Side-chain substitutions in a nanobody against a LuxR family regulator

The starting design is a 113-residue nanobody (VHH) that sits against a LuxR family transcriptional regulator from Paracoccus, mainly through CDR2 and CDR3. None of these binders has been made or assayed, and all structures and outcomes are computed.

Target: MLEQLIPNFREVQDYLYSVGSTGWILGLNVDFINAEHLLNRFPESWNKIYVEHNYIFRDPIVAWASSREGALRWSEVPIDDIGGLFEAARAYGLTYGAVLAKKVNGRRSFLTVARNDRELTDAELATLNVKFSSWLDILYNFATLTPGELDVLKAQRDGMSYKEAARALGISPATVKVRLERSKTKLGAASATNAVAIAMARHYFD

Starting design: DVQLQASGGGSVQAGGSLRLSCVASQNLSSGNVMGWYRQVPGSQRERVALIQDDLISYAGSVEGRFTISRDNAKNSIYLQMNNLKPEDSAVYYCRANTNGIYWGQGTQVTVSS

Modelled complex:
């Protein structure tokens, strides 16, 4: 659950609505068409149009965020809007906005906010960028699990004792214990059960 | 903080050319977005040109006449302005997006008809 991964998530949502009153989208650990987590708070009427017209393949914001990093107002994205997406979006209250994209430990994430009244100020964009960067550091600035650590977590997910896991993996019970402890540390988990839950939420088993 | 120093403004006749320069106080990667904006009194600053790596975008009013370029070794961007029109008269500002947003002090461009 994303709420387990981002501290004070209610305050995060309140903040995002304060700068993006029409709505916002937060995509965590994404490639072009897949995401570990995707929260979409844009108007459903716009989302319907977006899907119906396949705007994802013509969206300058998506094109930019999939390959670049930074924090820009939509009007500052250095990719031409050949498909007329920005003009279409204005009818749905998405007149102004910002997009942020950042890669942390190989995980690309993006945030976009929309509003109908005015451009974000420089101060608003800078603050949004600091907060977004901080959330990604909390989520992703950890050492990566080794294959052996992941295998031990899978054994725990499947309900094996550490002796059963040792037998299944061809390692000692002491090695199972060490790998489990390192996995807990790397994930910031208080228990093996918590570590499995975090790994499931981050899609490490997929 | 990044400091940006803009220069190269001046007065020219319509149809003339100017080249603006903007130097950053510290090394910026090509992945940082930089660009030029302009402002006439009483109006908001408007985008003129942006550059990030190999991505370049221009305002429609200057496309084909202005060329933005970057020299990473000199921490600089440039705006070559050809076939200038009186409508191009403004204060030109350079900008960098890094961990924050930084602006140069501006350089005046005046185009006489």
């Amino acid at each position: 659950m994303l709420e387990q991964l981002i501290p004070n998530f209610r305050e995060v949502q309140d903040y995002l609505y304060s700068v993006g009153s029409t709505g916002w989208i937060l995509g965590l650990n994404v490639d072009f068409i897949n995401a570990e987590h995707l929260l979409n708070r844009f108007p459903e009427s716009w989302n319907k149009i977006y899907v119906e017209h396949n705007y994802i393949f013509r969206d300058p914001i998506v094109a930019w965020a999939s390959s670049r990093e930074g924090a820009l107002r939509w009007s500052e994205v250095p990719i031409d809007d050949i498909g007329g997406l920005f003009e279409a979006a204005r009818a749905y209250g998405l007149t102004y906005g910002a997009v942020l994209a950042k890669k942390v430990n190989g995980r690309r994430s993006f945030l976009t906010v929309a509003r109908n009244d005015r451009e974000l100020t420089d101060a608003e964009l800078a603050t949004l960028n600091v907060k977004f960067s901080s959330w990604l550091d909390i989520l992703y600035n950890f050492a990566t699990l080794t294959p052996g650590e992941l295998d031990v977590l899978k054994a725990q997910r499947d309900g094996m004792s550490y002796k059963e896991a040792a037998r299944a993996l061809g390692i000692s019970p002491a090695t199972v214990k060490v790998r489990l402890e390192r996995s807990k540390t790397k994930l910031g988990a208080a228990s093996a059960t918590n570590a499995v839950a975090i790994a499931m939420a981050r899609h490490y088993f997929d | 903080d990044v400091q940006l120093q803009a220069s190269g403004g001046g007065s020219v006749q319509a149809g003339g050319s100017l080249r603006l320069s903007c130097v950053a106080s510290q090394n910026l990667s090509s992945g940082n977005v930089m660009g030029w904006y302009r402002q006439v009194p009483g109006s908001q600053r408007e985008r003129v040109a942006l550059i990030q790596d190999d991505l370049i975008s221009y305002a429609g009013s200057v496309e084909g006449r202005f060329t933005i370029s970057r020299d990473n070794a000199k921490n600089s961007i440039y705006l070559q302005m050809n076939n200038l029109k009186p409508e191009d008269s403004a204060v030109y500002y350079c900008r960098a997006n890094t961990n924050g947003i930084y602006w140069g002090q501006g350089t005046q461009v005046t185009v006489s008809s």

Numbering is sequential along each chain, rather than by an antibody scheme. In CDR2, Q52 hydrogen-bonds to target W64, D53 and D54 form salt bridges with target R68, and L55 and S57 lie against the loop around target P78. CDR1's V33 rests on target L72. In CDR3, R95 pairs with target E76, while I101 contacts the target's helical D122 and L125. Each mutant is built on and compared with the best design so far, the baseline.

1. G31->L + L50->F ranks worse than the starting design. In CDR1, L31 finds no steady partner, while CDR2's F50 rests on target E76 much as leucine did. The extra bulk adds no contact, but the contacts do not explain the decline.

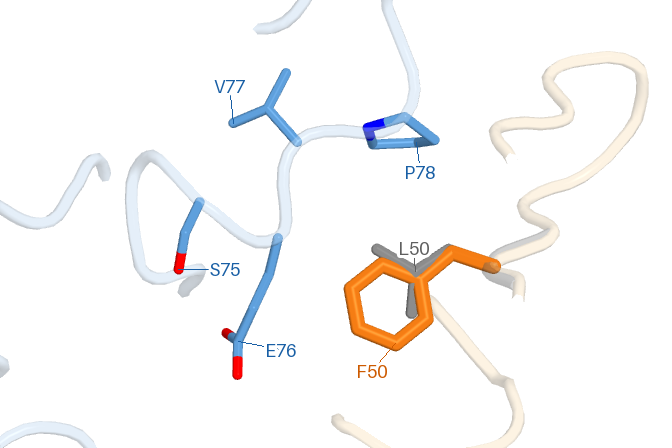
L50->F beside target E76 and P78, with the old side chain gray, the new one orange and target residues blue. Here and below, any dashes link polar atoms that lie close in one sampled model; a bond that most other predictions lack is treated as absent in the text.

2. V33->I + L55->Y + I101->R underperforms badly in silico, and no reliable binding mode emerges. All three CDRs receive a larger side chain where a nonpolar one lay against the target. Crowding is plausible, though no single substitution can be blamed.

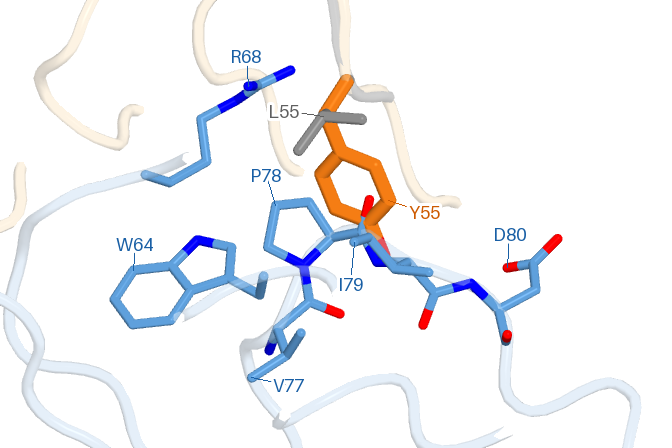
L55->Y near target R68, P78 and I79, with the designs superposed.

3. G100->N + I101->T, in CDR3, is a better predicted binder and becomes the baseline. N100 only grazes target D122, but T101 hydrogen-bonds to it through both side chain and backbone. A hydroxyl probably suits this carboxylate better than isoleucine's hydrocarbon. Binder S57 also gains a hydrogen bond to target D80, while binder Y37, Q52 and N97 lose theirs to target E76, E69 and A71, respectively.

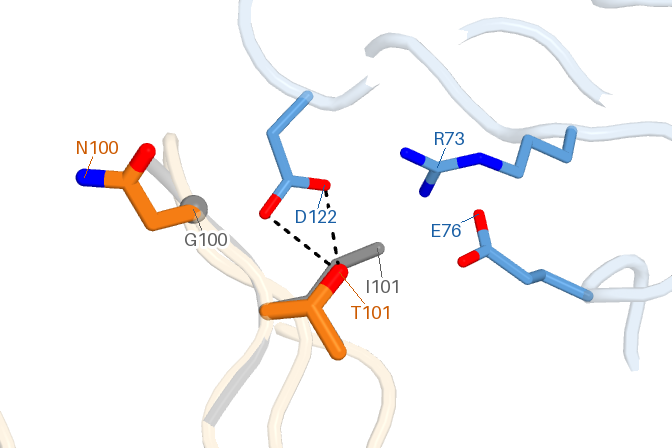
G100->N + I101->T near target R73, E76 and D122, with the designs superposed.

4. Y58->V + R95->F + N97->R outperforms the baseline in silico and replaces it. In CDR3, F95 lies against target E76, giving up arginine's salt bridge and its unfavorable proximity to target R73. R97, though itself near R73, bridges target E76 and D122 and leans on L72, whereas asparagine only hydrogen-bonded to E76. The positive charge seems better placed here. CDR2's position 58 skims target D80 either way.

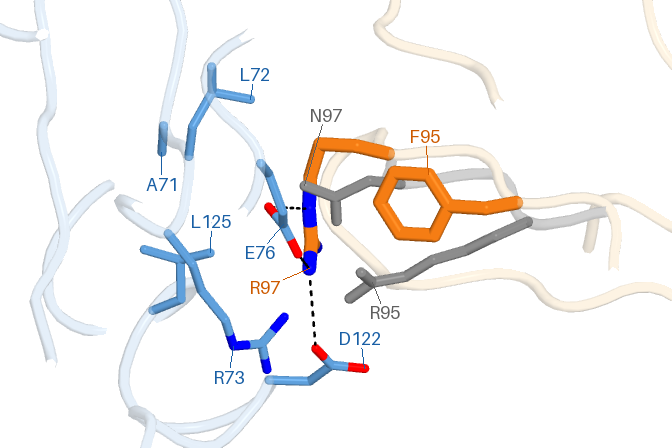
R95->F + N97->R among target L72, R73, E76 and D122.

5. I56->R + S57->A + T101->K is inferior by the score. CDR2's R56 hardly reaches the target, and A57 cannot make serine's hydrogen bond to target D80. K101 retains the backbone bond to target D122 but loses threonine's side-chain bonds to D122 and R73, placing a positive charge near the latter. Both hydroxyls may be useful.

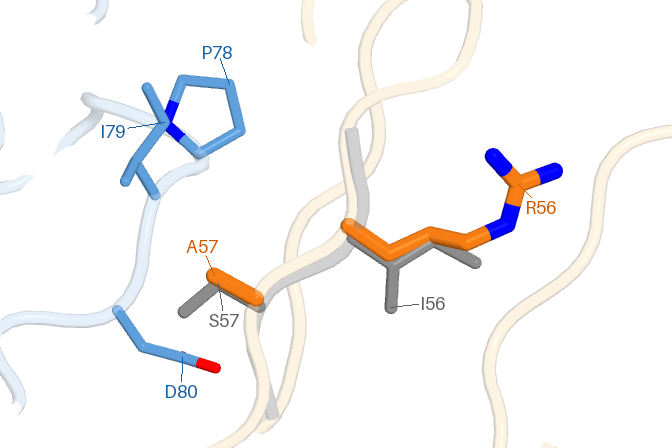
I56->R + S57->A beside target P78, I79 and D80.

6. L50->E + T101->V ranks far worse, with no dependable placement on the target. Glutamate would bring a negative charge to where leucine meets target E76 and P78. Valine keeps threonine's shape but lacks its hydroxyl. Either could be costly.

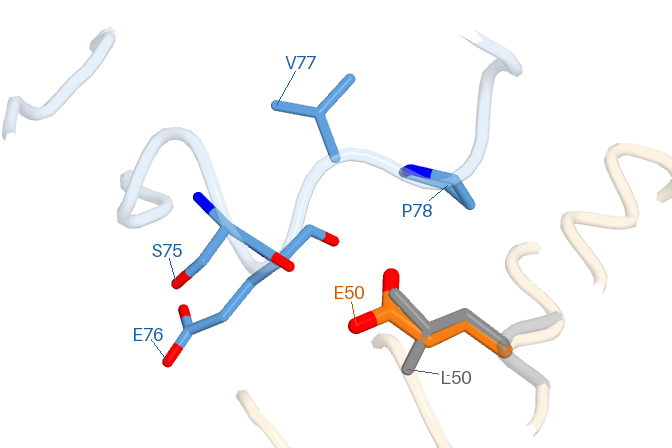
L50->E near target E76 and P78, with the designs superposed.

7. L50->F + L55->I + T101->I is a much poorer predicted binder, and its position on the target is uncertain. The substitutions reshape the CDR2 leucines flanking target P78 and remove the CDR3 hydroxyl. Preserving hydrophobic character in CDR2 is not enough in this combination.

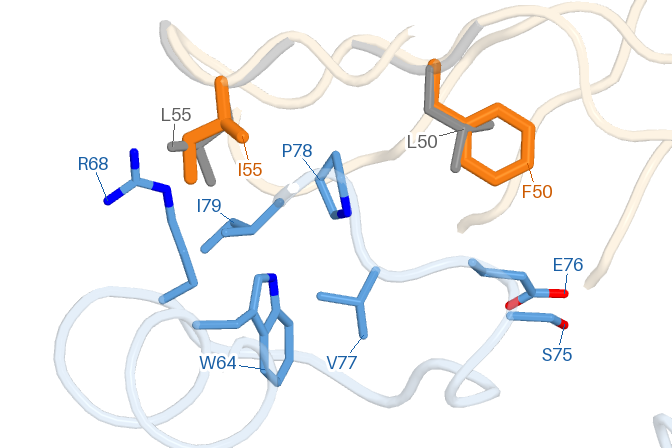
L50->F + L55->I around target R68, E76 and P78, with the designs superposed.

8. F95->K + T101->Y underperforms in silico. K95 forms a salt bridge with target E76, but Y101 merely rests against target R73 and D122, where threonine made hydrogen bonds. That loss may outweigh the new ion pair.

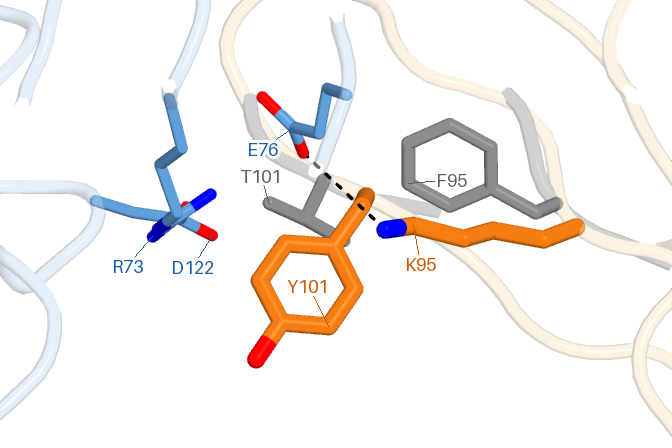
F95->K + T101->Y beside target R73, E76 and D122.

9. L50->P + S57->G, in CDR2, ranks worse. Proline still contacts target E76 and P78, but glycine leaves the P78 to D80 loop almost untouched and loses the hydrogen bond. Binder R97 also loses its salt bridge to target D122, suggesting that the disturbance reaches CDR3.

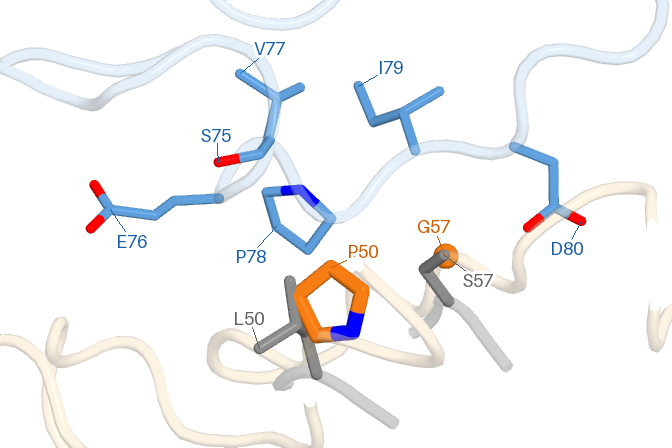
L50->P + S57->G along target residues S75 to D80.

10. I56->T + V58->Y is superior by the score and is carried forward. In CDR2, T56 only brushes target P78, as isoleucine did, while the restored Y58 makes a backbone hydrogen bond to target D80. Binder R97 now also reaches target L125, although framework E63 approaches the like-charged D80. Because the new bond uses backbone, the gain may reflect better seating rather than the aromatic ring itself.

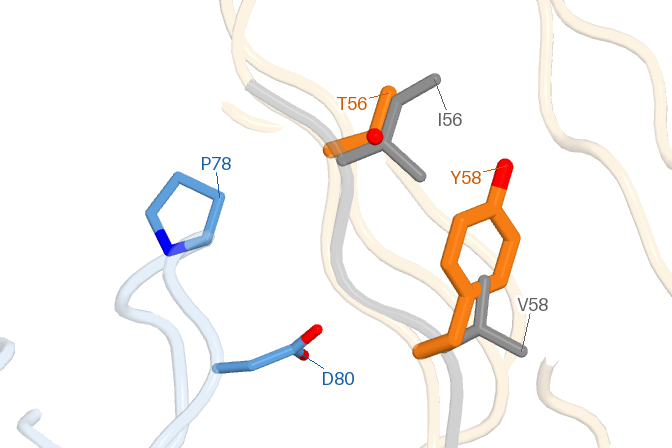
I56->T + V58->Y beside target P78 and D80.

11. With L50->E + F95->L, the design ranks far worse and has no convincing pose. Both positions lie against target E76 in the baseline. As in mutant 6, repulsion between glutamates is a reasonable suspect, though the loss of the aromatic ring may contribute.

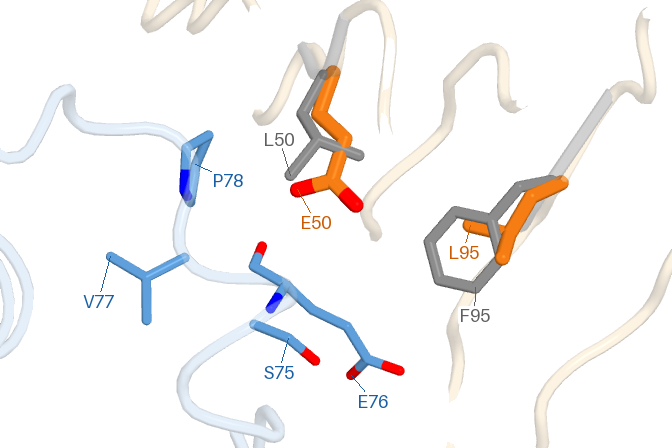
L50->E + F95->L near target E76 and P78, with the designs superposed.

12. D54->L + L55->R is greatly inferior by the score. In CDR2, L54 forfeits the salt bridge to target R68. R55 still touches target I79, but loses leucine's packing against P78 and brings its charge close to R68. Exchanging attraction for repulsion probably explains much of the drop.

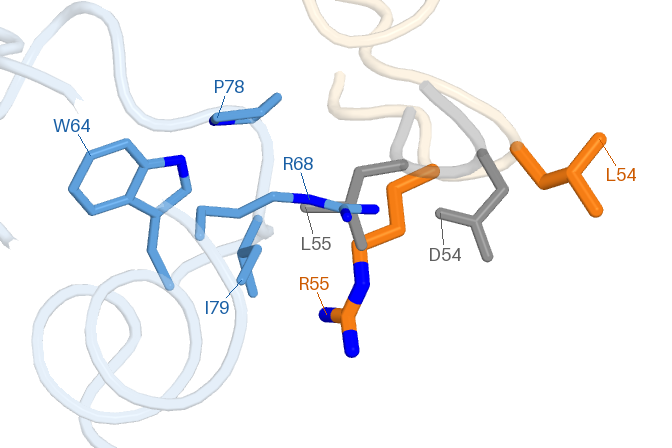
D54->L + L55->R beside target R68, P78 and I79.

13. R97->N + N100->G + T101->I restores three original CDR3 residues and underperforms heavily in silico. N97 offers only a hydrogen bond to target E76, in place of arginine's salt bridges and nonpolar contacts. G100 has no steady partner, and I101 touches target D122 without hydrogen bonding. The polar network around D122 appears important.

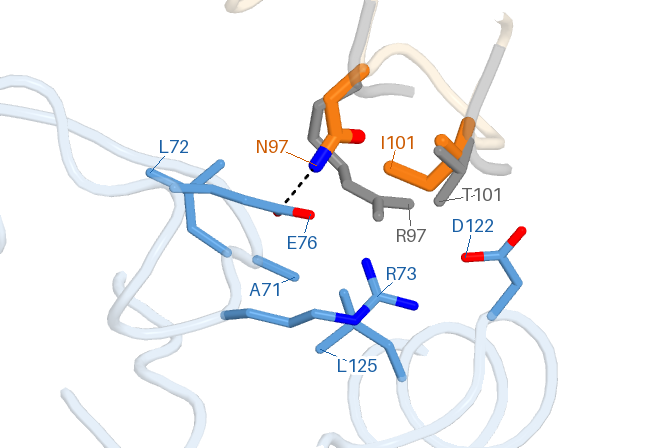
R97->N + T101->I among target R73, E76, D122 and L125.

14. V33->I + R97->V gives a far poorer predicted binder, whose orientation is unresolved. Valine at 97 cannot pair with target E76 or D122. Isoleucine at 33 may also crowd target L72 and P78, so the cause is not isolated.

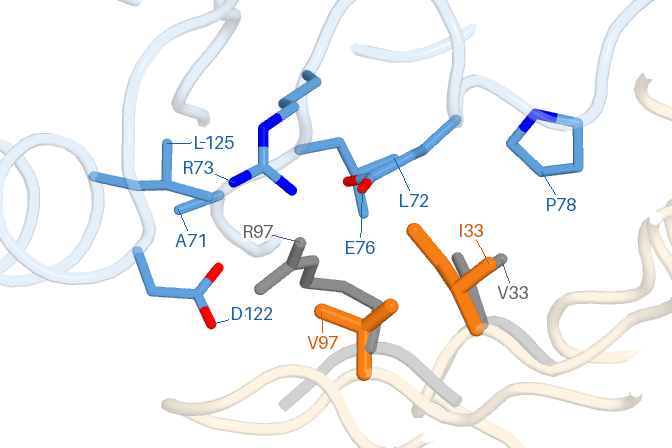
V33->I + R97->V near target L72, E76, P78 and D122, with the designs superposed.

15. L55->Y + R97->F ranks much worse, and the model cannot place it with confidence. Phenylalanine might cover target L72 and L125, but has no charge for the neighboring acids. Tyrosine, as in mutant 2, may be too large for leucine's place among target R68, P78 and I79.

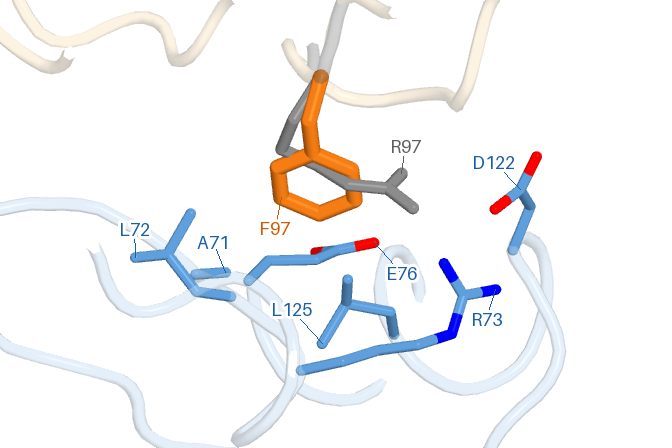
R97->F near target L72, E76, D122 and L125, with the designs superposed.

16. S57->D + Y58->L + F95->L is far inferior by the score, with no trustworthy complex. Aspartate would face target D80 where serine hydrogen-bonded, inviting repulsion. Leucines also replace the aromatic residues near target D80 and E76, so the effects cannot be separated.

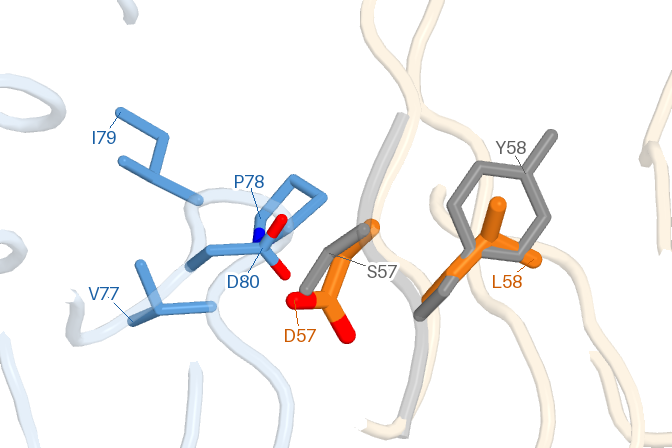
S57->D + Y58->L near target P78, I79 and D80, with the designs superposed.

17. S57->H + F95->I + R97->K underperforms by a wide margin in silico. H57 still hydrogen-bonds to target D80, but binder Y58 no longer does, and I95 loses steady contact. K97 pairs with target E76 yet misses D122, L72 and L125. Charge alone may not replace arginine's reach and broad guanidinium group.

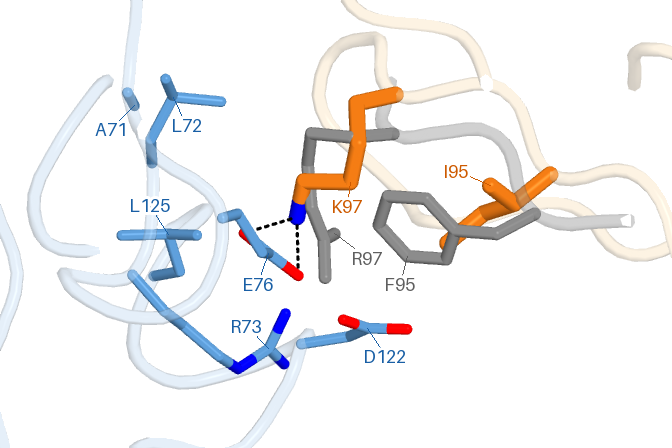
F95->I + R97->K among target L72, E76, D122 and L125.

18. G31->S + T98->S ranks about level with the baseline, which is retained. Neither the CDR1 nor the CDR3 position contacts the target steadily, before or after, which is consistent with such small changes being neutral.

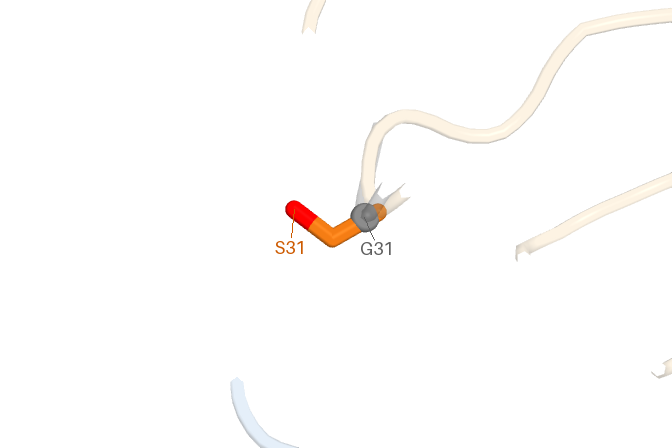
G31->S, with no target residue close enough to be drawn.

Mutant 10 is the best design overall. It carries I56->T + R95->F + N97->R + G100->N + I101->T, ranks far better than the starting design, and has a confidently predicted interface.

Final design: DVQLQASGGGSVQAGGSLRLSCVASQNLSSGNVMGWYRQVPGSQRERVALIQDDLTSYAGSVEGRFTISRDNAKNSIYLQMNNLKPEDSAVYYCFARTNNTYWGQGTQVTVSS

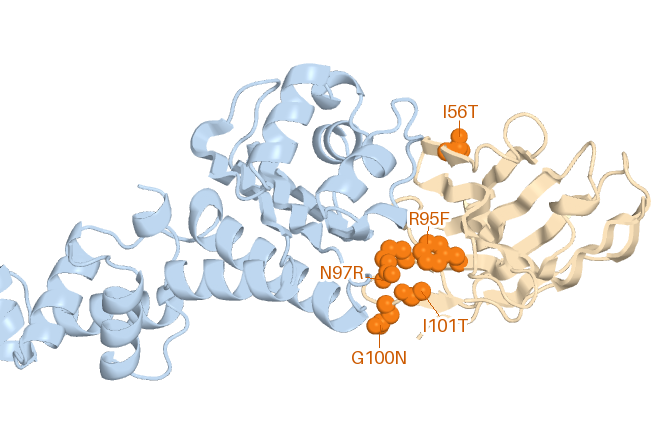
The final complex, with the target pale blue, the binder pale orange and side chains that differ from the start as orange spheres.

Since every mutant combines substitutions, the preferences of individual positions remain inferences. In CDR3, the predictions favor arginine at 97 to span target E76 and D122, a small hydroxyl-bearing threonine at 101 for target R73 and D122, and phenylalanine at 95 against target E76.

Around target P78, they favor moderately sized nonpolar side chains: binder V33, L50 and L55. Binder Q52 supplies a hydrogen bond to target W64, D54 an opposite charge for target R68, and S57 and the backbone of Y58 hydrogen bonds to target D80. The predictions argue against acids at binder positions 50 and 57, a positive charge at 55, extra bulk at 33, 50 or 55, and replacing R97 or T101, even with the similar-looking lysine or valine.